# Designing an antibody Fv against the phosphocarrier protein HPr

A surface rich in glutamate and glutamine is hard to grip. Its side chains are flexible and already well served by water, so a binder must repay the cost of drying them and holding them still. That is the problem posed by the target here, the phosphocarrier protein HPr from Bacillota. The binder is an antibody Fv of 220 residues.

Target sequence: MIQFQVTVMVEGGLHARPAALLVNRAAQSQSKITLNKGDKQADGRSILGIMTLGVSQGDSLTVRVEGSDEEHVAEVIQQMFSHSL

Starting Fv: VH: EVQLQESGPSLVKPSQTLSLTCSVTGDISKLDYWSWIRKFPGNKLEYMGYIYSSGNTYYHPSLKSRISITRDTSKNQHYLQLSSVTTEDTATYYCANDAKGYWGEGTLVTVSA VL: DIVLTQSPATLSVTPGDSVSLSCRASQSVVNNLHWYQQKSHESPRLLIKYASTLHSGIPSRFSGSGSGTDFTLSINSVETEDFGMYFCQQRNPQSNTFGGGTKLEIK

Here is the predicted structure of the unmutated complex.
């Protein structure tokens, strides 16, 4: 199980397009992906859940990745938040 | 088995550009990025930046005006260029995939008049 | 940047002793904290991934623990080949940093 923090860099936060990018990547993985903003939690495969987190640019999230491909998936998600999100 | 090897000049004059090559051999199919890390005298490590398989780069903010990391995928080579060097850039330079634990042997670069 | 503070700076021990090395982060990295060994004139060697996962080929006398800001590398029964520098690293996407290191030396 891998957990890390990311900072949301995309203007407007995790709105429809960034949320869809993340959901698409989660759908391709063998791992469960969970996003937390404080006490709020969302499934990485749920676009509505992610958008409901209320994430703005500059917010910190905790990402949890657990599964057979968790190391690869965690690396990809970190790169997404560095360059696309 | 993956092997990385740094090559380039061991002595560079102040104000010049430091240029290093990382040659990669072995099975790279699971490696998504290549990084440059340097170790200063006194055992301080600095993560300089990386280039991802997509071509996207990340650079340490203190270096962003002077650093370029590029690649030639046909040669399995990655390149570091650091412009306007000073004696404070004297260090051992490593290319790496640090997440997978692959490191080159390192090359000492001295910046001196 | 996330600052990693390692302590002690130097630890002098006899082979066979068990030791613990500390790494403290200036803000939470959750479990995205990794440990390296570096001997003189060698490259860093990855020991522990994600706070507690032993890297392939690393002896089981090495272990890691901690989460958030406080992390420990433990070496059970130090062997002569274990002397050298130990570094922690965190790989936050916007801040990839190393600690200042702990030197493990023979007493």
């Amino acid at each position: 199980m891998i957990q890390f923090q990311v900072t949301v860099m995309v203007e407007g936060g995790l709105h429809a397009r960034p949320a869809a990018l993340l959901v698409n990547r989660a759908a391709q993985s063998q791992s469960k992906i969970t996003l937390n903003k404080g006490d709020k939690q969302a499934d990485g495969r749920s676009i509505l859940g992610i958008m409901t987190l209320g994430v703005s640019q500059g917010d910190s999230l905790t990402v949890r990745v657990e599964g057979s491909d968790e190391e690869h998936v965690a690396e990809v998600i970190q790169q997404m938040f560095s360059h696309s999100l | 088995e993956v092997q990385l090897q740094e090559s380039g000049p061991s002595l560079v004059k102040p104000s010049q550009t430091l240029s290093l090559t990382c040659s990669v051999t072995g099975d790279i199919s699971k490696l998504d990025y290549w990084s440059w890390i340097r170790k200063f005298p006194g055992n301080k490590l600095e993560y300089m930046g990386y280039i991802y398989s997509s071509g996207n780069t990340y650079y340490h903010p203190s270096l962003k005006s002077r650093i370029s990391i590029t690649r030639d995928t046909s040669k399995n080579q990655h390149y570091l260029q650091l412009s306007s060097v000073t004696t404070e850039d004297t260090a051992t330079y490593y290319c790496a995939n640090d997440a997978k634990g692959y490191w080159g042997e390192g090359t000492l670069v001295t910046v001196s008049a | 940047d996330i600052v990693l503070t390692q302590s002690p700076a130097t630890l002098s021990v006899t082979p066979g002793d068990s030791v613990s090395l500390s790494c403290r982060a200036s803000q939470s990295v959750v479990n995205n904290l990794h440990w390296y060994q570096q001997k003189s004139h060698e490259s860093p060697r990855l020991l522990i991934k994600y706070a507690s996962t032993l890297h392939s080929g690393i002896p089981s006398r090495f272990s890691g623990s901690g989460s958030g800001t406080d992390f420990t590398l433990s070496i059970n029964s130090v062997e002569t080949e274990d002397f050298g520098m130990y570094f922690c690293q965190q790989r936050n996407p916007q801040s990839n940093t190393f600690g200042g290191g702990t030197k493990l030396e023979i007493k």

Nothing here comes from an assay: all structures and effects on binding are computed. Residues are numbered sequentially along each chain, not by an antibody scheme. Each trial edits the current lead, meaning the best design so far, and is judged against it.

## The binder's loops

In trial 1, light-chain V29Y is predicted to hinder binding. The edit puts a large aromatic ring in place of a small branched side chain in CDR-L1. Neither the starting Fv nor the variant can be placed reliably on the target, so contacts offer no explanation. The starting Fv remains the current lead.

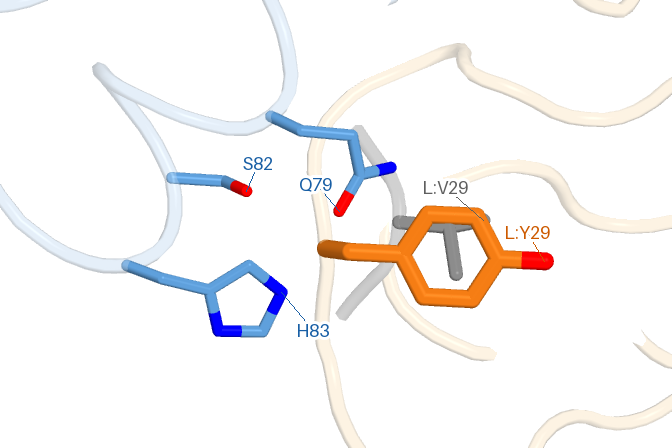
Light-chain V29Y, with the old binder laid onto the new pose, the old side chain in gray, the new one in orange and target Q79, S82 and H83 in blue. Throughout, dashed lines are the polar contacts of just the one model drawn; the description keeps to bonds found in a majority of the models.

In trial 2, the light-chain S28N+V30I+Y50R combination reduces predicted affinity for the target. It makes two mild changes in CDR-L1 and exchanges a ring for a positive charge in CDR-L2. The binding geometry is still uncertain, no single edit can be blamed, and all three are dropped.

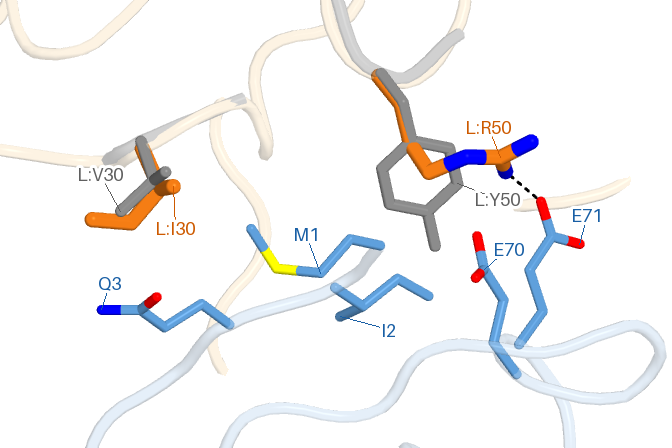
Light-chain V30I and Y50R with target M1, I2, Q3, E70 and E71, the old binder overlaid on the new pose.

The light-chain P93T form, in trial 3, is modelled to perform worse against the target than the current lead. Threonine frees a CDR-L3 backbone that proline restrains, but without a dependable pose the cause of the loss is unknown. The proline stays.

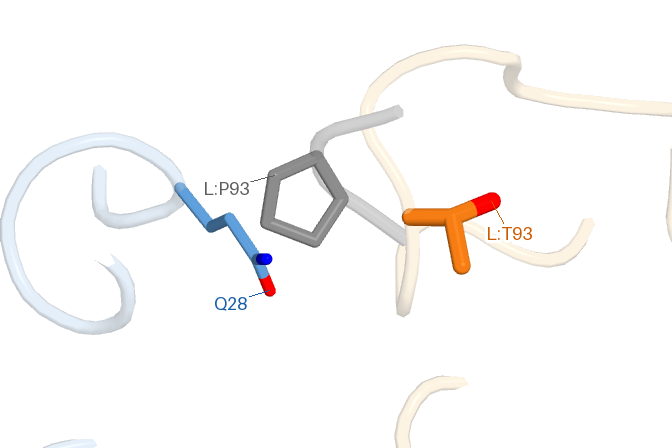
Light-chain P93T with target Q28, the old binder overlaid on the new pose.

Trial 4 modifies the binder through heavy-chain Y50Q+Y52F and light-chain K49D, and its computed affinity falls. CDR-H2 gives up a ring at one position and a hydroxyl at another, while a light-chain framework charge is reversed. The complex again has no trustworthy arrangement to interpret, and the edits are discarded.

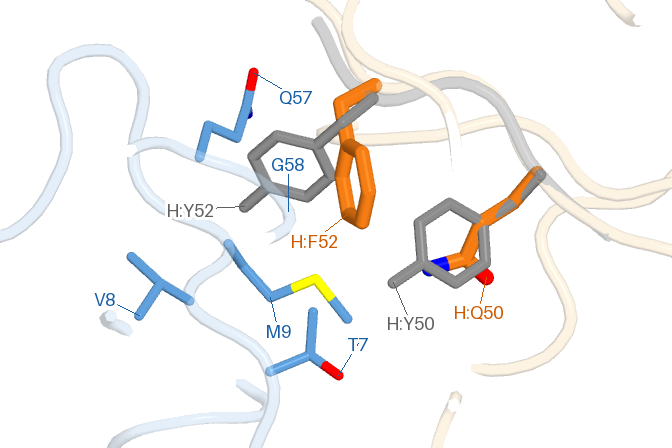
Heavy-chain Y50Q and Y52F with target T7, V8, M9, Q57 and G58, the old binder overlaid on the new pose.

## CDR-H1 and CDR-L1

When the binder takes on heavy-chain D32L and light-chain S28E in trial 5, the result is a large improvement in predicted binding. A well-defined pose emerges. Heavy-chain L32 rests against H72 and E75 on a target helix, and light-chain E28 lies against Q5 on a target strand.

An aspartate beside target E75 would plausibly be repelled and costly to bury, whereas leucine can cover the histidine ring and the methylene groups of the glutamate. The edits arrive together, however, so neither can claim the gain alone. Both enter the current lead.

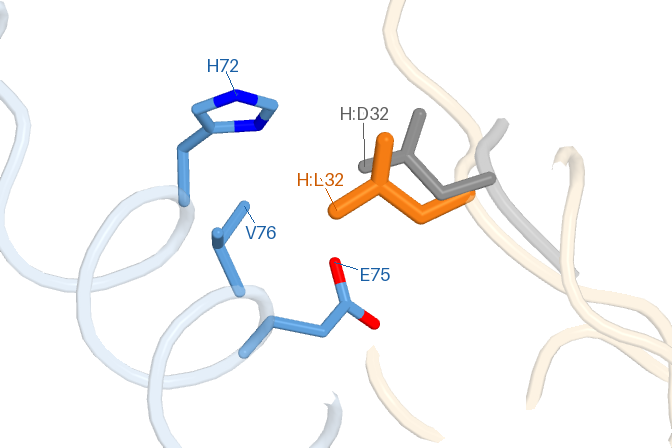
Heavy-chain D32L with target H72, E75 and V76.

For this binder, light-chain V30G, the edit of trial 6, is expected to help binding. The valine sits against target Q3 and F4, while the glycine only grazes Q3. Elsewhere, light-chain K49 gains packing against target E71. Removing the side chain may let CDR-L1 relax and the light chain settle more favorably, which would outweigh the local loss of contact. The glycine is carried forward.

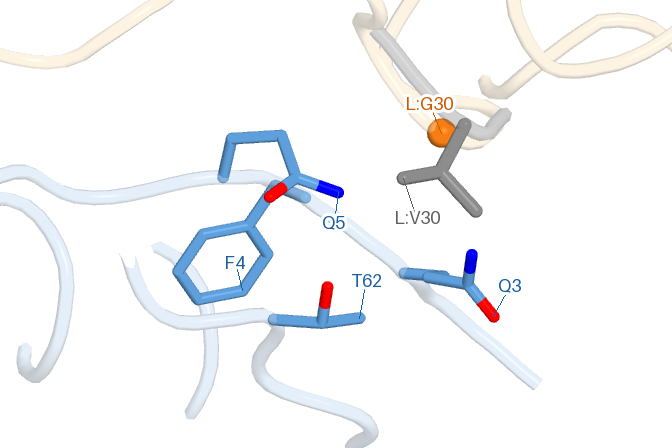
Light-chain V30G with target Q3, F4, Q5 and T62.

In trial 7, the heavy-chain Y33T substitution enhances modelled affinity. The tyrosine makes only glancing contact with target E75, but the threonine forms a hydrogen bond to it, probably because the shorter side chain suits the distance to the carboxylate.

The light chain's contacts shift too. The backbone of light-chain R91 gains a hydrogen bond to target Q78, and light-chain Q94 meets target S82. In exchange, light-chain N32 and P93 lose their packing on target F4 and V6, respectively, and light-chain N92 loses its bond to the backbone of target Q5. Part of the grip thus moves from strand to helix, and the edit joins the current lead.

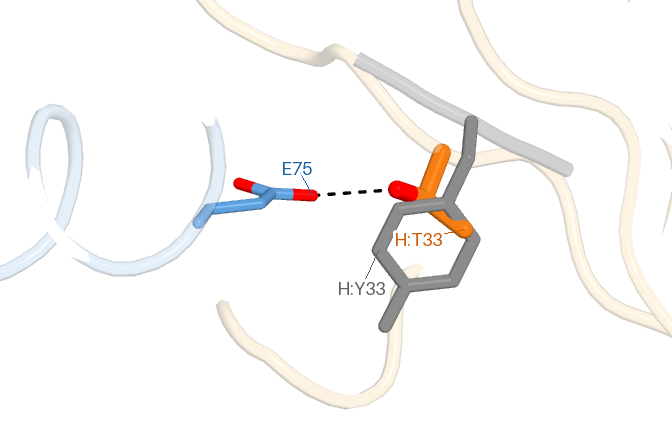
Heavy-chain Y33T with target E75.

## Around target I2, E71 and Q79

The light-chain K49H+Y50V form of trial 8 is predicted to perform far worse than the current lead. Before the edits, light-chain K49 packs against target E71 and forms a salt bridge with it, while light-chain Y50 spans target I2 and E71. Afterwards, the histidine offers E71 only a hydrogen bond, and the valine reaches only I2. Losing the charge pair, the aromatic cover or both could account for the drop. Neither edit is kept.

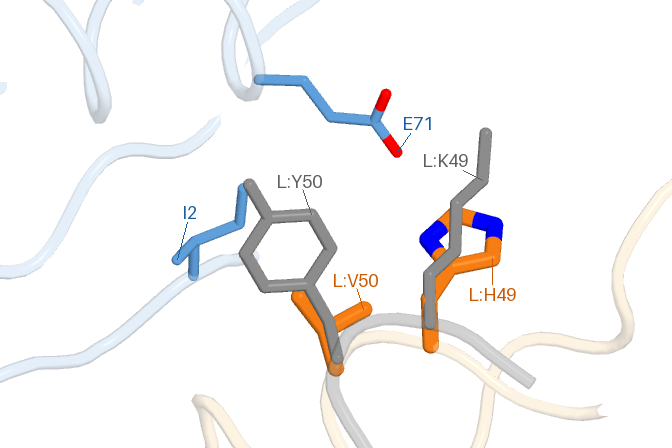
Light-chain K49H and Y50V with target I2 and E71.

Trial 9 alters the binder through heavy-chain Y50F, and its predicted affinity falls. The tyrosine both hydrogen-bonds to target Q79 and leans on it, whereas phenylalanine holds no lasting contact with the target. Light-chain N32 and N92 recover their contacts with the target strand, but light-chain Q94 leaves target S82. Since only a hydroxyl is removed, that group appears to secure the ring against the glutamine. The tyrosine is retained.

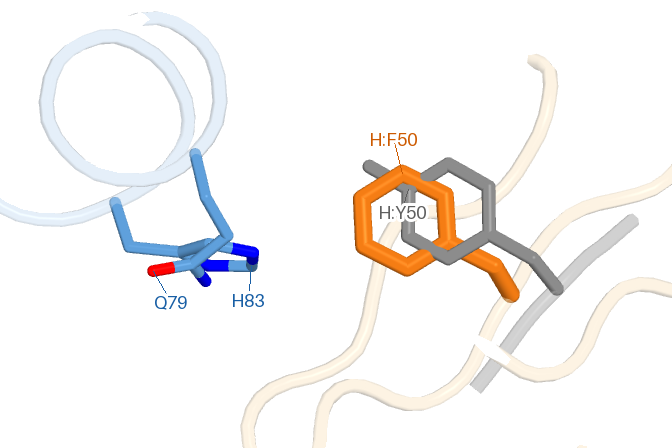
Heavy-chain Y50F with target Q79 and H83.

Were the binder to take on light-chain N31W+Y50K, as in trial 10, the expected result would be a large loss of binding. In the current lead, light-chain N31 hydrogen-bonds to the backbone of target M1 and Q3, pairs its own backbone with that of Q3, and touches target I2. With the edits, the Fv no longer has a reliable pose. Tryptophan is probably too bulky to reproduce the small amide's fit along the strand, though the simultaneous loss of the light-chain Y50 ring may also contribute. The current lead is unchanged.

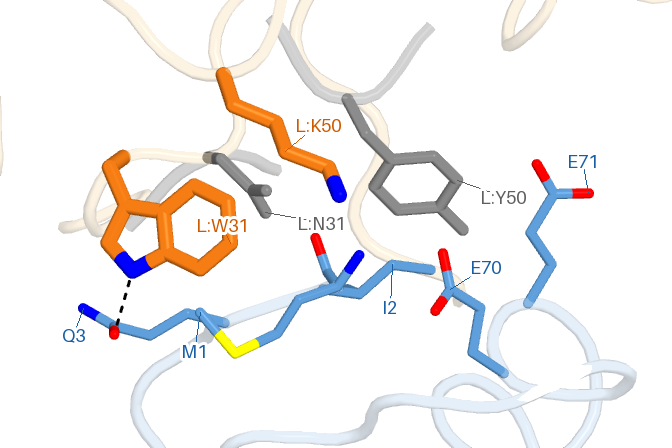
Light-chain N31W and Y50K with target M1, I2, Q3, E70 and E71.

In trial 11, light-chain Y50R on its own is computed to hinder binding severely. Arginine keeps the contact with target I2 and replaces the tyrosine's packing on target E71 with a salt bridge, but light-chain K49 stops packing against that glutamate. A flexible cation beside an existing lysine seems a poor substitute for a flat ring. That reading also fits the losses with valine and lysine here, although those came with other edits. The tyrosine stays.

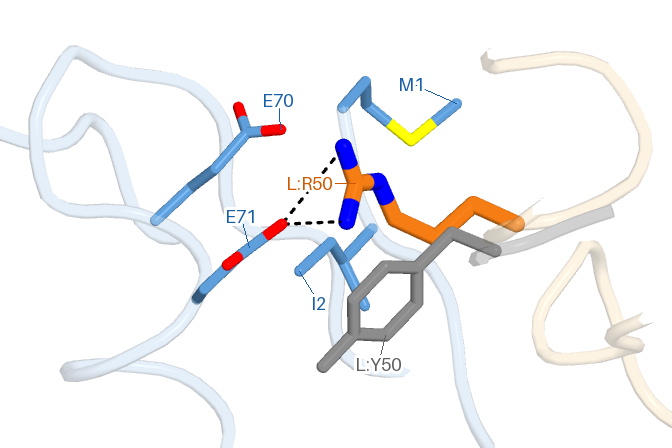
Light-chain Y50R with target M1, I2, E70 and E71.

## The heavy chain along the target helix

The heavy-chain Y52E substitution in trial 12 reduces predicted affinity. Like the tyrosine, glutamate lies against target Q79, and it adds a hydrogen bond to target H83. Light-chain N32 also picks up target F4 and Q78, and light-chain N92 bonds to the backbone of target Q5. However, heavy-chain T33 loses its bond to target E75, and heavy-chain Y50 loses its hold on target Q79. Those contacts appear to be worth more than the new ones, and the edit is dropped.

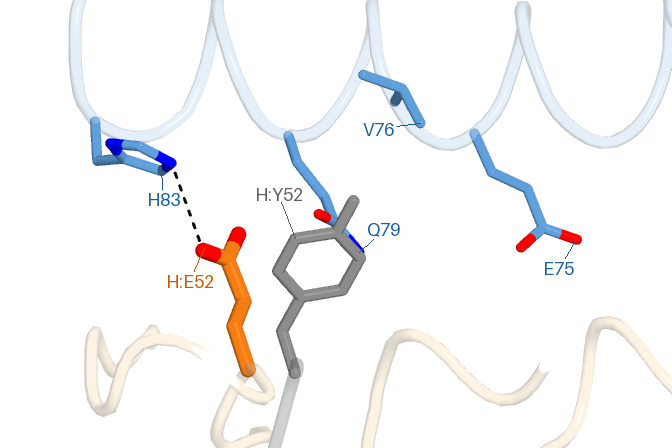
Heavy-chain Y52E with target E75, V76, Q79 and H83.

In trial 13, the heavy-chain K30G+L31F+T57L form is modelled to perform better than the current lead. In CDR-H1, G30 brushes target H72 where the lysine had no stable contact, and position 31 has no consistent contact before or after. In CDR-H2, a marginal contact between T57 and target H83 becomes a hydrogen bond from the backbone of L57. Neighboring heavy-chain N56 gains hydrogen bonds to target Q79 and H83.

The new bonds come from backbone and from an unedited residue, which suggests better seating of the loop. Which edit brings that about is unresolved, and all three are carried forward.

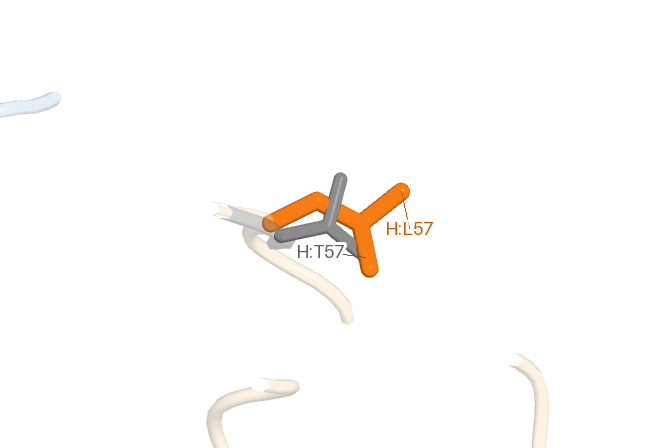
Heavy-chain T57L, with no target residue near enough to be drawn.

Trial 14 changes the binder through heavy-chain Y52R, and its computed affinity falls sharply. Arginine preserves the packing on target Q79 and adds a hydrogen bond to it, while light-chain N32 gains a bond to target Q78. Yet heavy-chain Y50 loses both its bond and its packing with target Q79, and heavy-chain N56 loses its bond to the same residue. Either charge at heavy-chain position 52 thus disengages the nearby Y50, suggesting that the ring helps organize its neighbors around the glutamine. The edit is not kept.

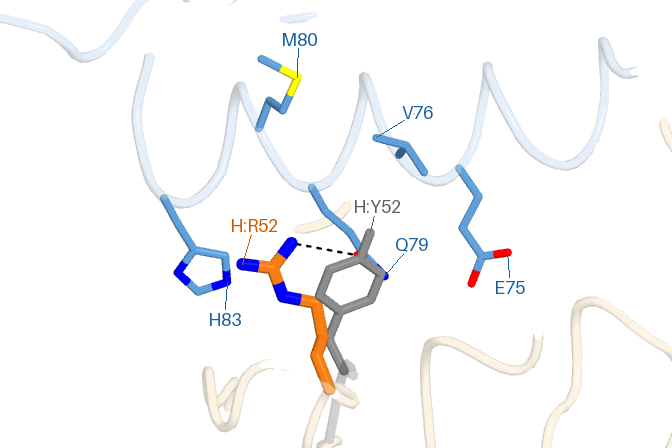
Heavy-chain Y52R with target E75, V76, Q79, M80 and H83.

Were the binder to adopt heavy-chain Y50L, as in trial 15, the predicted result would be a loss of binding. Leucine sustains none of the tyrosine's contact with target Q79. Heavy-chain L32, Y52 and S54 gain contacts with target V76, H83 and Q79, respectively, but heavy-chain T33 and N56 lose their hydrogen bonds to the helix. As with phenylalanine, a purely nonpolar side chain seems unable to do the tyrosine's job. The current lead stands.

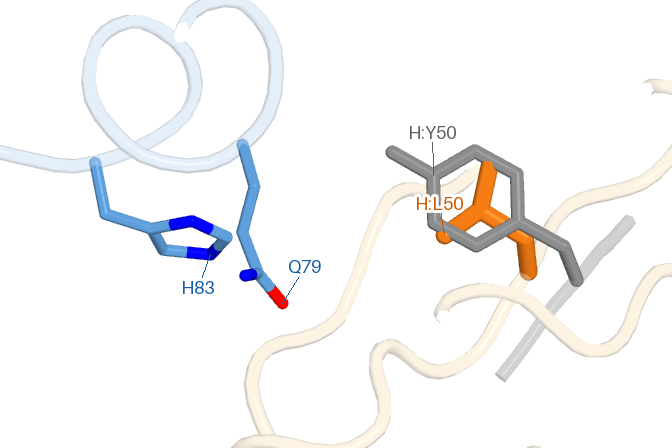
Heavy-chain Y50L with target Q79 and H83.

## The whole interface

The best design overall comes from trial 13 and carries heavy-chain K30G+L31F+D32L+Y33T+T57L and light-chain S28E+V30G. It is predicted to bind far better than the starting Fv, through a confidently modelled interface.

Final Fv: VH: EVQLQESGPSLVKPSQTLSLTCSVTGDISGFLTWSWIRKFPGNKLEYMGYIYSSGNLYYHPSLKSRISITRDTSKNQHYLQLSSVTTEDTATYYCANDAKGYWGEGTLVTVSA VL: DIVLTQSPATLSVTPGDSVSLSCRASQEVGNNLHWYQQKSHESPRLLIKYASTLHSGIPSRFSGSGSGTDFTLSINSVETEDFGMYFCQQRNPQSNTFGGGTKLEIK

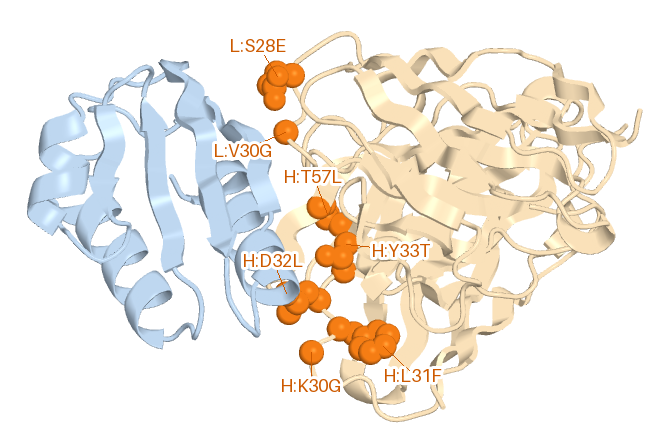
The final complex, with the target in pale blue, the binder in pale orange and the side chains that differ from the start as orange spheres.

Along the target helix, the predictions favor uncharged partners that combine packing with hydrogen bonds. At heavy-chain position 32 that means a nonpolar side chain against target H72 and E75, and at 33 a short hydroxyl-bearing one directed at E75. Target Q79 is best served by tyrosines at heavy-chain 50 and 52, with the amide of heavy-chain N56 bridging to target H83, which the backbone of heavy-chain L57 also holds. Light-chain P93 and Q94 cover the patch formed by target Q78 and S82.

Around the target's first strand and E71, the predictions favor glycine at light-chain 30, a small amide at 31 to engage the target backbone, lysine at 49 for the salt bridge, and an aromatic ring at 50 across target I2 and E71. Light-chain E28 adds packing on target Q5.

The predictions disfavor removing the hydroxyl of heavy-chain Y50 and replacing the rings of heavy-chain Y52 or light-chain Y50 with charged side chains. On this polar surface, a new hydrogen bond or salt bridge is not expected to pay if it disturbs the contacts that neighboring residues already make.